User: The target is membrane-anchored ubiquitin-fold protein 3 from Oryza.

Target sequence: MAGGKEPIEVKFRLFDGTDIGPSKYDPSTTVSALKEFILARWPQDKEITPKTVNDLKLINAGRILENNRTLAESRVPVGEVPGGVITMHVVVRPPQPDKNSEKQLANSPKQNRCGCTIL

Starting minibinder: QYKVEEKFEDASPEEERIFRRLFRRMRRIIIRLLRKGDYSEIERMFFRVEVDKNYKAFMSFSVSKGVVYTVATLIDKNGNEYIGTMRMRQ

The two are predicted to dock like this:
């Protein structure tokens, strides 16, 4: 009997605390393929919409995952605890404004929003 | 009592000081929650803060095999992005 490698159940945690997934992936799945999956399922009501794989960074276990590596090569924890869902943090590049938008962002220092004062 | 490891991606000393300050505050919150056994609350935490008028910071958390991971993103006024991570274990 071939003992196939167990699929890895992964959820992707976005900036706003929402998740994409969880879904199961074969350990041979590349990081870039995961990023394509995220792009295809990106919630359409978000203010930031990544357009390419290079707009995303995936972080697991304190490490930024590299596009050309598989989940197995990235040493994503596999198969030790049944039912364990692995959380990957998604970091999205901020929107790159056009030339005029960059100037306006730099000129908006008057917003006194300490949105969430941390403790 | 807890071992803490921090990593900063492409940050200057200025961003590193901000990360260390933020992570110090997160450590206190995490330790308090760990002592209460509130592991799911750690995973649900999400913070969005402004650091003086120069940076916006976003922090999220996860727990895996007894290790608490904190990911912080700093965005400066020019849109440059810096990533810091903290790993915390007993």
């Amino acid at each position: 009997m071939a003992g196939g490698k167990e699929p890895i159940e992964v959820k992707f945690r976005l900036f706003d605390g929402t998740d994409i997934g969880p879904s199961k992936y074969d350990p041979s799945t590349t990081v870039s393929a995961l990023k394509e999956f995220i792009l295809a399922r990106w919630p359409q009501d978000k203010e930031i919409t990544p357009k390419t794989v290079n707009d995303l960074k995936l972080i697991n276990a304190g490490r930024i995952l590299e596009n050309n590596r598989t989940l197995a090569e990235s040493r994503v924890p596999v198969g030790e605890v049944p039912g364990g869902v692995i959380t990957m943090h998604v970091v999205v590049r901020p929107p790159q404004p056009d030339k005029n938008s960059e100037k306006q962002l730099a000129n908006s220092p008057k917003q006194n929003r300490c949105g969430c004062t941390i403790l | 009592q807890y071992k803490v490891e921090e990593k900063f991606e492409d940050a200057s000393p200025e961003e590193e000081r901000i990360f260390r300050r933020l992570f110090r505050r997160m450590r206190r919150i995490i330790i308090r929650l760990l002592r209460k056994g509130d592991y799911s609350e750690i995973e649900r935490m999400f913070f969005r803060v402004e650091v003086d008028k120069n940076y916006k910071a976003f922090m999220s958390f996860s727990v895996s095999k007894g290790v608490v991971y904190t990911v912080a993103t700093l965005i400066d006024k020019n849109g440059n992005e810096y990533i810091g991570t903290m790993r915390m274990r007993q």

Reply: Every structure and binding effect here is computed, a presumably sensible estimate rather than a measurement.

User: What happens on changing the binder's serine 60 to threonine and phenylalanine 61 to glutamine?

Reply: The design is predicted to bind more tightly, so both mutations carry forward. Thr60 keeps serine's hydrogen bond to target His89 and, with its extra methyl group, also rests against target Arg13 and Phe15. Where Phe61 only grazed the target, Gln61 makes a backbone hydrogen bond to Arg13 as the binder shifts. Either mutation could be responsible.

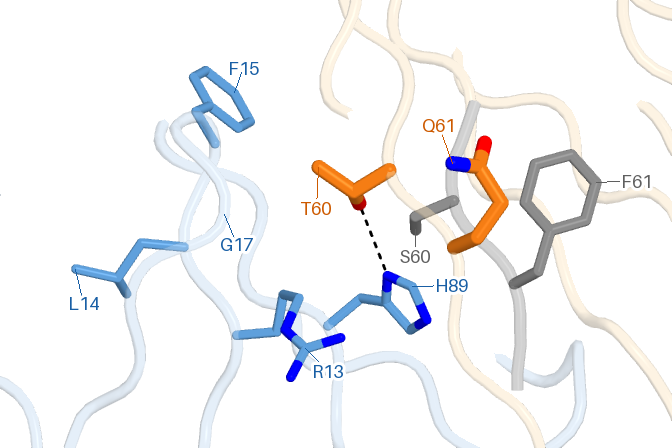
Serine 60 to threonine and phenylalanine 61 to glutamine, with old side chains gray, new ones orange, and target residues including Arg13, Phe15 and His89 blue. Only one of the repeated predictions is pictured each time, with dashes for its possible hydrogen bonds; the discussion ignores those that don't recur across predictions.

User: And phenylalanine 46 to valine?

Reply: Predicted binding is about the same, and Phe46 stays. Its ring, on a binder loop, lies against target Phe15 and Asp16. The smaller valine reaches only Asp16 in a shifted pose, apparently at little cost here.

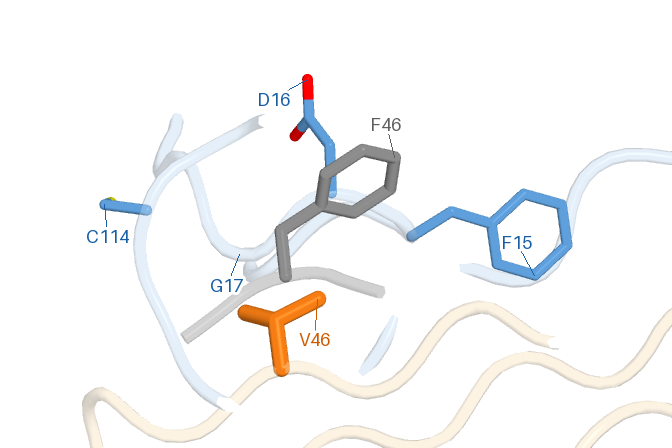
Phenylalanine 46 to valine, beside target Phe15 and Asp16.

User: What about glutamate 43 to methionine?

Reply: This variant is predicted to bind much more weakly. Glu43, in the binder's second helix, makes a backbone hydrogen bond to target Arg13, whereas the variant cannot be placed reliably. Removing a negative charge near that arginine may be the cause.

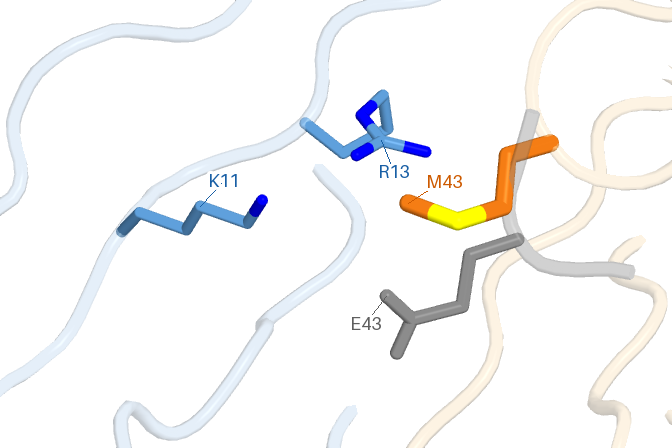
Glutamate 43 to methionine, with target Lys11 and Arg13.

User: Arginine 48 to glutamine, together with serine 62 to glutamine?

Reply: Far weaker binding is predicted, with no dependable pose. Binder Arg48 only brushed the target, but Ser62 sat against target Thr87 and hydrogen-bonded to His89. Glutamine may be too long for that spot, though this round cannot separate the mutations.

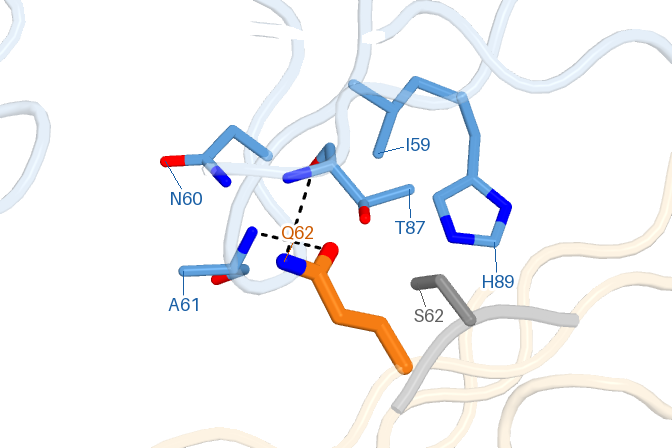
Serine 62 to glutamine, near target Thr87 and His89.

User: How does threonine 60 to proline fare?

Reply: It is predicted to bind far more weakly, and its placement is uncertain. Proline lacks the hydroxyl that serine and threonine can offer target His89. It also has no backbone amide hydrogen, so it probably disturbs the binder's third strand.

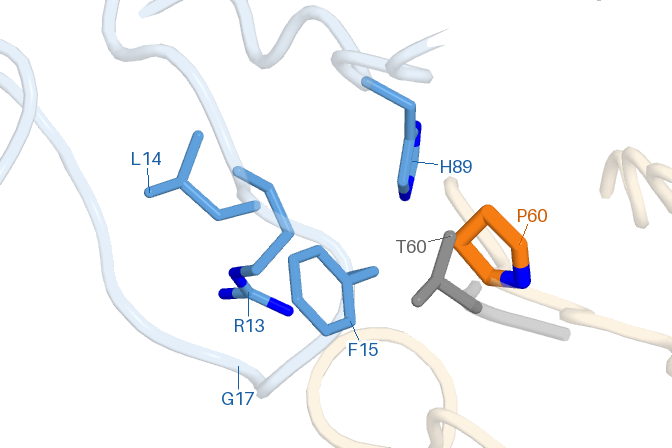
Threonine 60 to proline, with target Arg13, Phe15 and His89.

User: Isoleucine 83 to phenylalanine?

Reply: The prediction is much weaker binding. Ile83, on the binder's fifth strand, nestles against target Lys57, Ile59 and Val91. A rigid ring may not fit there, although the variant has no trustworthy pose to confirm this.

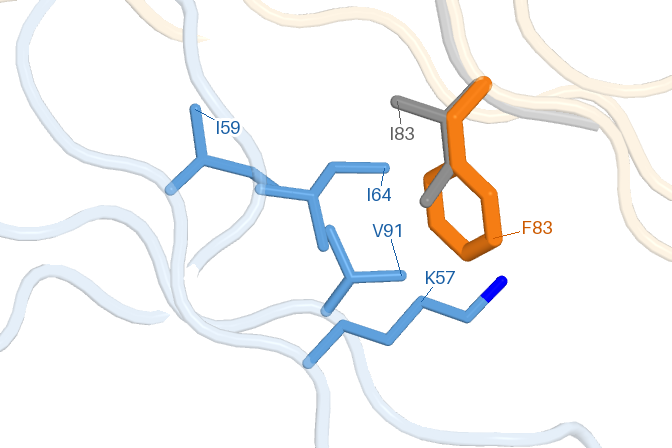
Isoleucine 83 to phenylalanine, overlaid on the earlier pose by target Lys57, Ile59 and Val91.

User: What does tyrosine 69 to methionine do?

Reply: The design is predicted to bind more weakly. Tyr69, on the binder's fourth strand, leans on target Ala61, and with methionine no clear pose emerges. A flat ring plausibly covers that loop better than a flexible chain.

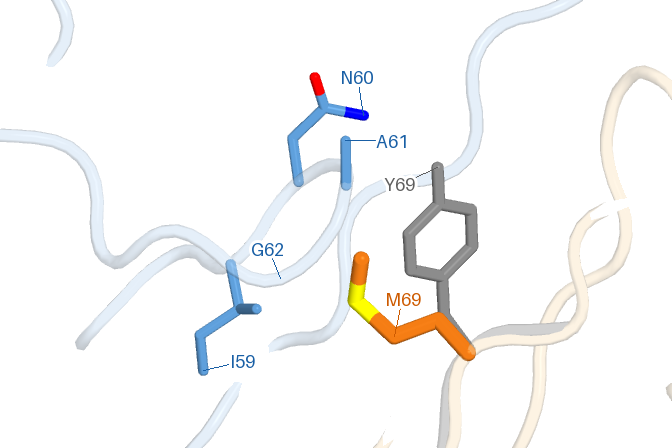
Tyrosine 69 to methionine, overlaid on the earlier pose by target Ala61 and Gly62.

User: And glutamate 43 to aspartate?

Reply: This is predicted to bind much more tightly and becomes the best design so far. The pose adjusts, and Asp43 keeps the backbone hydrogen bond to target Arg13 while adding a salt bridge to it. Being one carbon shorter seems to put the same charge where the arginine can use it.

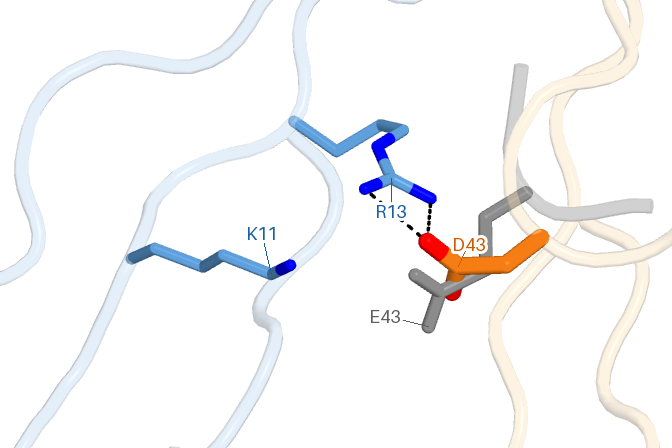
Glutamate 43 to aspartate, with target Lys11 and Arg13.

User: Isoleucine 29 to valine?

Reply: Predicted binding hardly changes, so Ile29 remains. The pose moves, but either residue in the binder's first helix only skims target Ile118, which suggests the lost carbon contributes little.

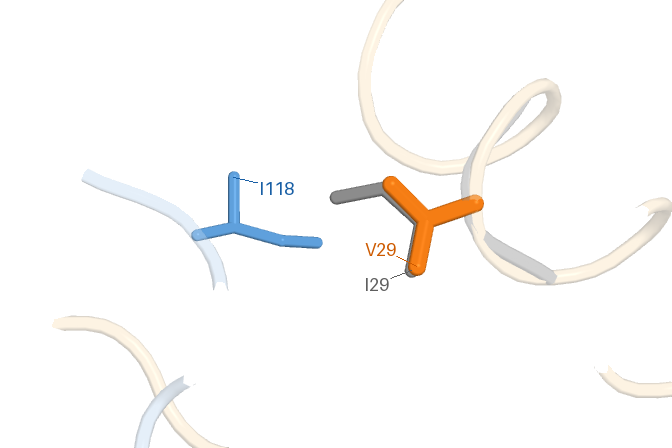
Isoleucine 29 to valine near target Ile118, with the old binder overlaid on the new pose.

User: What about threonine 73 to isoleucine?

Reply: It is predicted to bind far more weakly. Thr73, on the fourth strand, scarcely reached target Val91, while isoleucine presses on Lys57, Ile64 and Val91. The binder moves, gaining contacts around target Leu14 and Phe15. However, binder Asp43 loses its backbone hydrogen bond to target Arg13, binder Lys7 its bond to target Gly62, and binder Glu9 its contact with target Ile64. Extra local packing appears to cost more valuable interactions elsewhere.

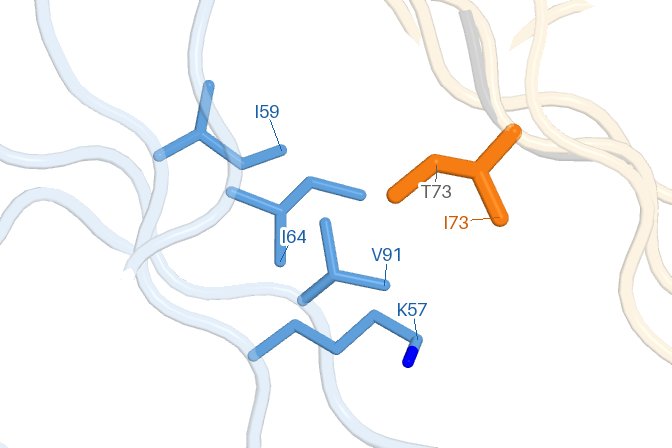
Threonine 73 to isoleucine, overlaid in the new pose with target Lys57, Ile64 and Val91.

User: Phenylalanine 46 to tyrosine?

Reply: Much weaker binding is expected. In the best design so far, Phe46 lies against target Asp16 and Gly17, and tyrosine does likewise. The pose shifts and binder Glu81 leaves target Val91, but these contacts do not really explain so large a drop.

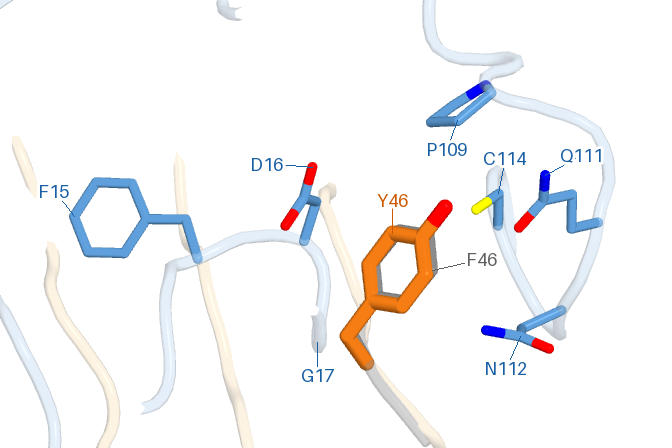
Phenylalanine 46 to tyrosine, overlaid in the new pose with target Phe15, Asp16 and Gly17.

User: How about lysine 7 to alanine with aspartate 43 to proline?

Reply: The pair is predicted to bind much more weakly and gives no reliable pose. Alanine cannot reproduce Lys7's hydrogen bond to the backbone of target Gly62. Proline removes the charge paired with target Arg13 and may distort the helix. Either could account for the loss.

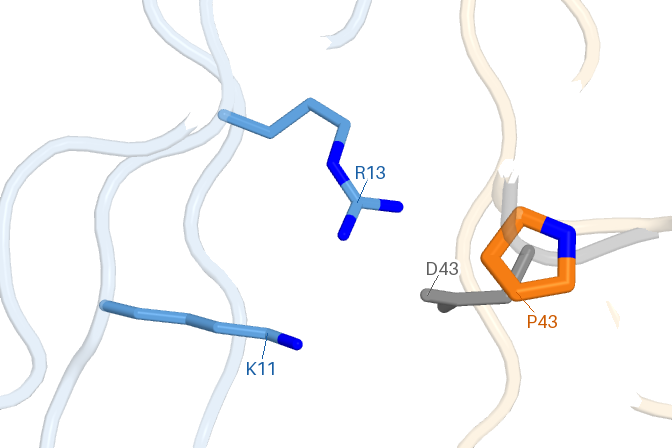
Aspartate 43 to proline, overlaid on the earlier pose by target Lys11 and Arg13.

User: What does phenylalanine 46 to valine do now that Asp43 is present?

Reply: This time it is predicted to bind far more weakly. Valine keeps target Asp16 but loses Gly17, and in the shifted pose binder Lys7 no longer bonds to target Gly62. A mutation's effect evidently can depend on the rest of the design.

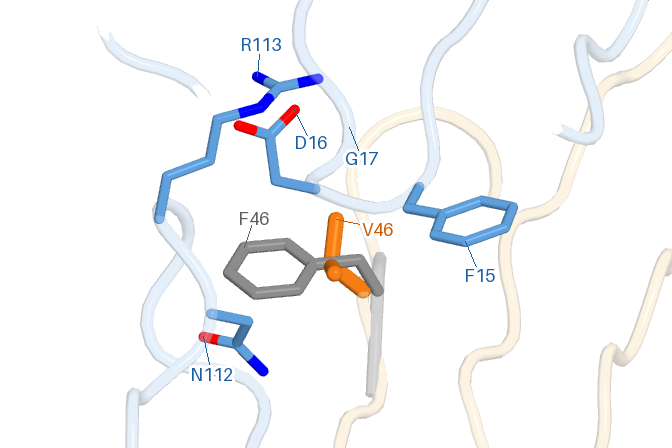
Phenylalanine 46 to valine, overlaid in the new pose with target Asp16 and Gly17.

User: Asparagine 54 to tyrosine?

Reply: Predicted binding falls sharply, and the variant has no convincing placement. Asn54, on the binder's third strand, has no consistent target contact, so the contacts leave this unexplained.

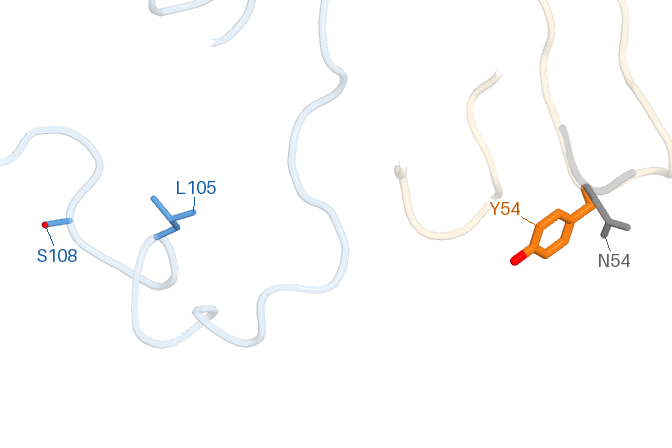
Asparagine 54 to tyrosine, with target Leu105 and Ser108.

User: And glutamate 81 to valine?

Reply: The design is predicted to bind much more tightly, and Val81 carries forward. Glu81, on the fifth strand, formed a salt bridge with target Lys57 and touched Val91, whereas valine rests on target Arg93. As the binder resettles, its Ile83 leaves target Lys57 and its Lys56 gains a salt bridge with target Glu47. Valine suits strands and can lie along arginine's carbon chain, which, with the new charge pair, may outweigh the losses.

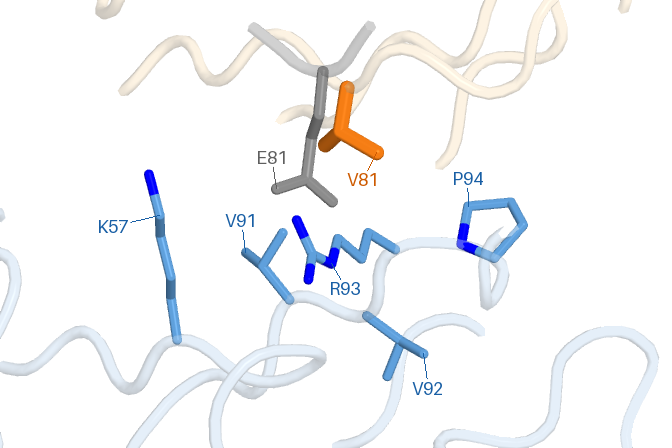
Glutamate 81 to valine, with target Lys57, Val91 and Arg93.

User: Glutamate 9 to serine plus aspartate 43 to serine?

Reply: Together they are predicted to weaken binding greatly. Ser9, on the first strand, hardly reaches target Ile64, where Glu9 rested. Ser43 retains the backbone hydrogen bond to target Arg13 but not the salt bridge. Binder Lys7 and Phe58 also lose target Gly62 and Ile48, respectively. Neither mutation can be singled out.

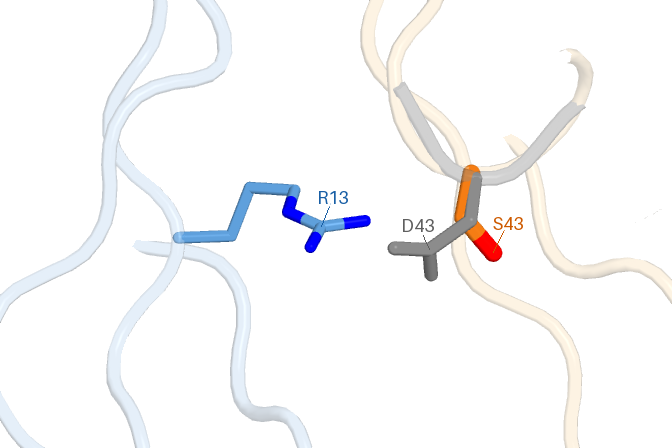
Aspartate 43 to serine, overlaid in the new pose with target Arg13.

User: What about lysine 7 to arginine?

Reply: Binding is predicted to stay about level, so Lys7 is kept. Arginine gives up the hydrogen bond to target Gly62 and brings its positive charge near target Arg63. Both look unfavorable, so the contacts do not account for this tolerance.

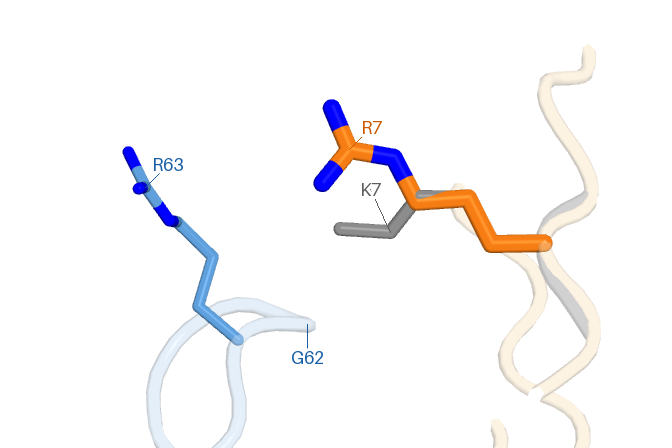
Lysine 7 to arginine, overlaid in the new pose with target Gly62 and Arg63.

User: Aspartate 43 to asparagine with phenylalanine 58 to tryptophan?

Reply: This variant is predicted to bind far more weakly. Asn43 keeps the backbone bond to target Arg13, but an ordinary hydrogen bond replaces the salt bridge. On the third strand, Trp58 retains target Phe15 and Ile48 but loses Glu47. Binder Lys56 also loses its salt bridge to Glu47, although some new packing appears elsewhere. The missing charge pairs are a plausible cause, but the two mutations' effects remain entangled.

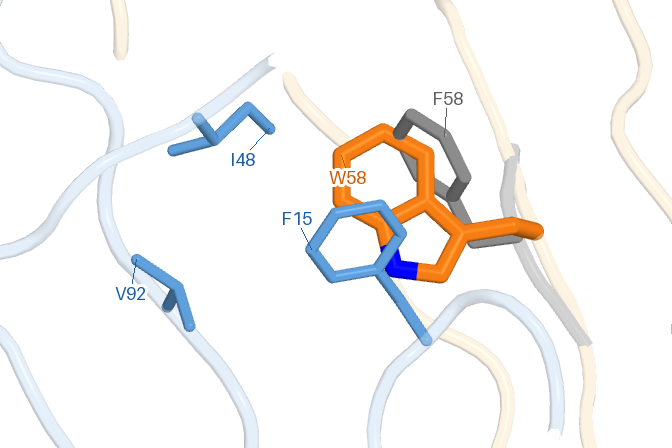
Phenylalanine 58 to tryptophan, overlaid in the new pose with target Phe15 and Ile48.

User: Which design is best overall?

Reply: The one carrying Asp43, Thr60, Gln61 and Val81, which is predicted to bind much more tightly than the start.

Its sequence: QYKVEEKFEDASPEEERIFRRLFRRMRRIIIRLLRKGDYSEIDRMFFRVEVDKNYKAFMTQSVSKGVVYTVATLIDKNGNVYIGTMRMRQ

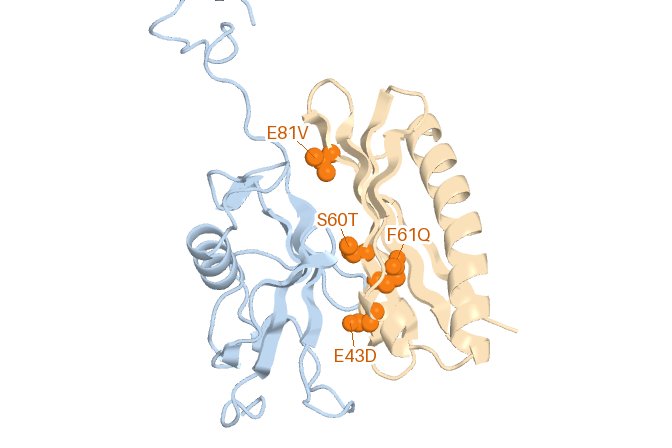
The final complex, with the target pale blue, the binder pale orange and side chains that differ from the start as orange spheres.

User: What does this target want from a binder?

Reply: The predictions favor engaging target Arg13 through a short acidic side chain at binder position 43 and backbone hydrogen bonds from positions 43 and 61. They also favor small hydroxyl residues at 60 and 62 facing target His89, phenylalanine at 46 against target Asp16 and Gly17, and tyrosine at 69 over target Ala61 and Gly62.

Branched nonpolar residues suit binder positions 81 and 83, by target Arg93 and Val91. The best design also sets Val71 against target Ile59, Phe58 against target Phe15 and Ile48, and Arg48 and Lys56 against target Glu47, though no round isolates these.

The predictions argue against losing the charge at binder position 43, placing proline at 60, or adding bulk at 46, 54, 73 or 83. New contacts seem worthwhile only when the rest of the interface holds.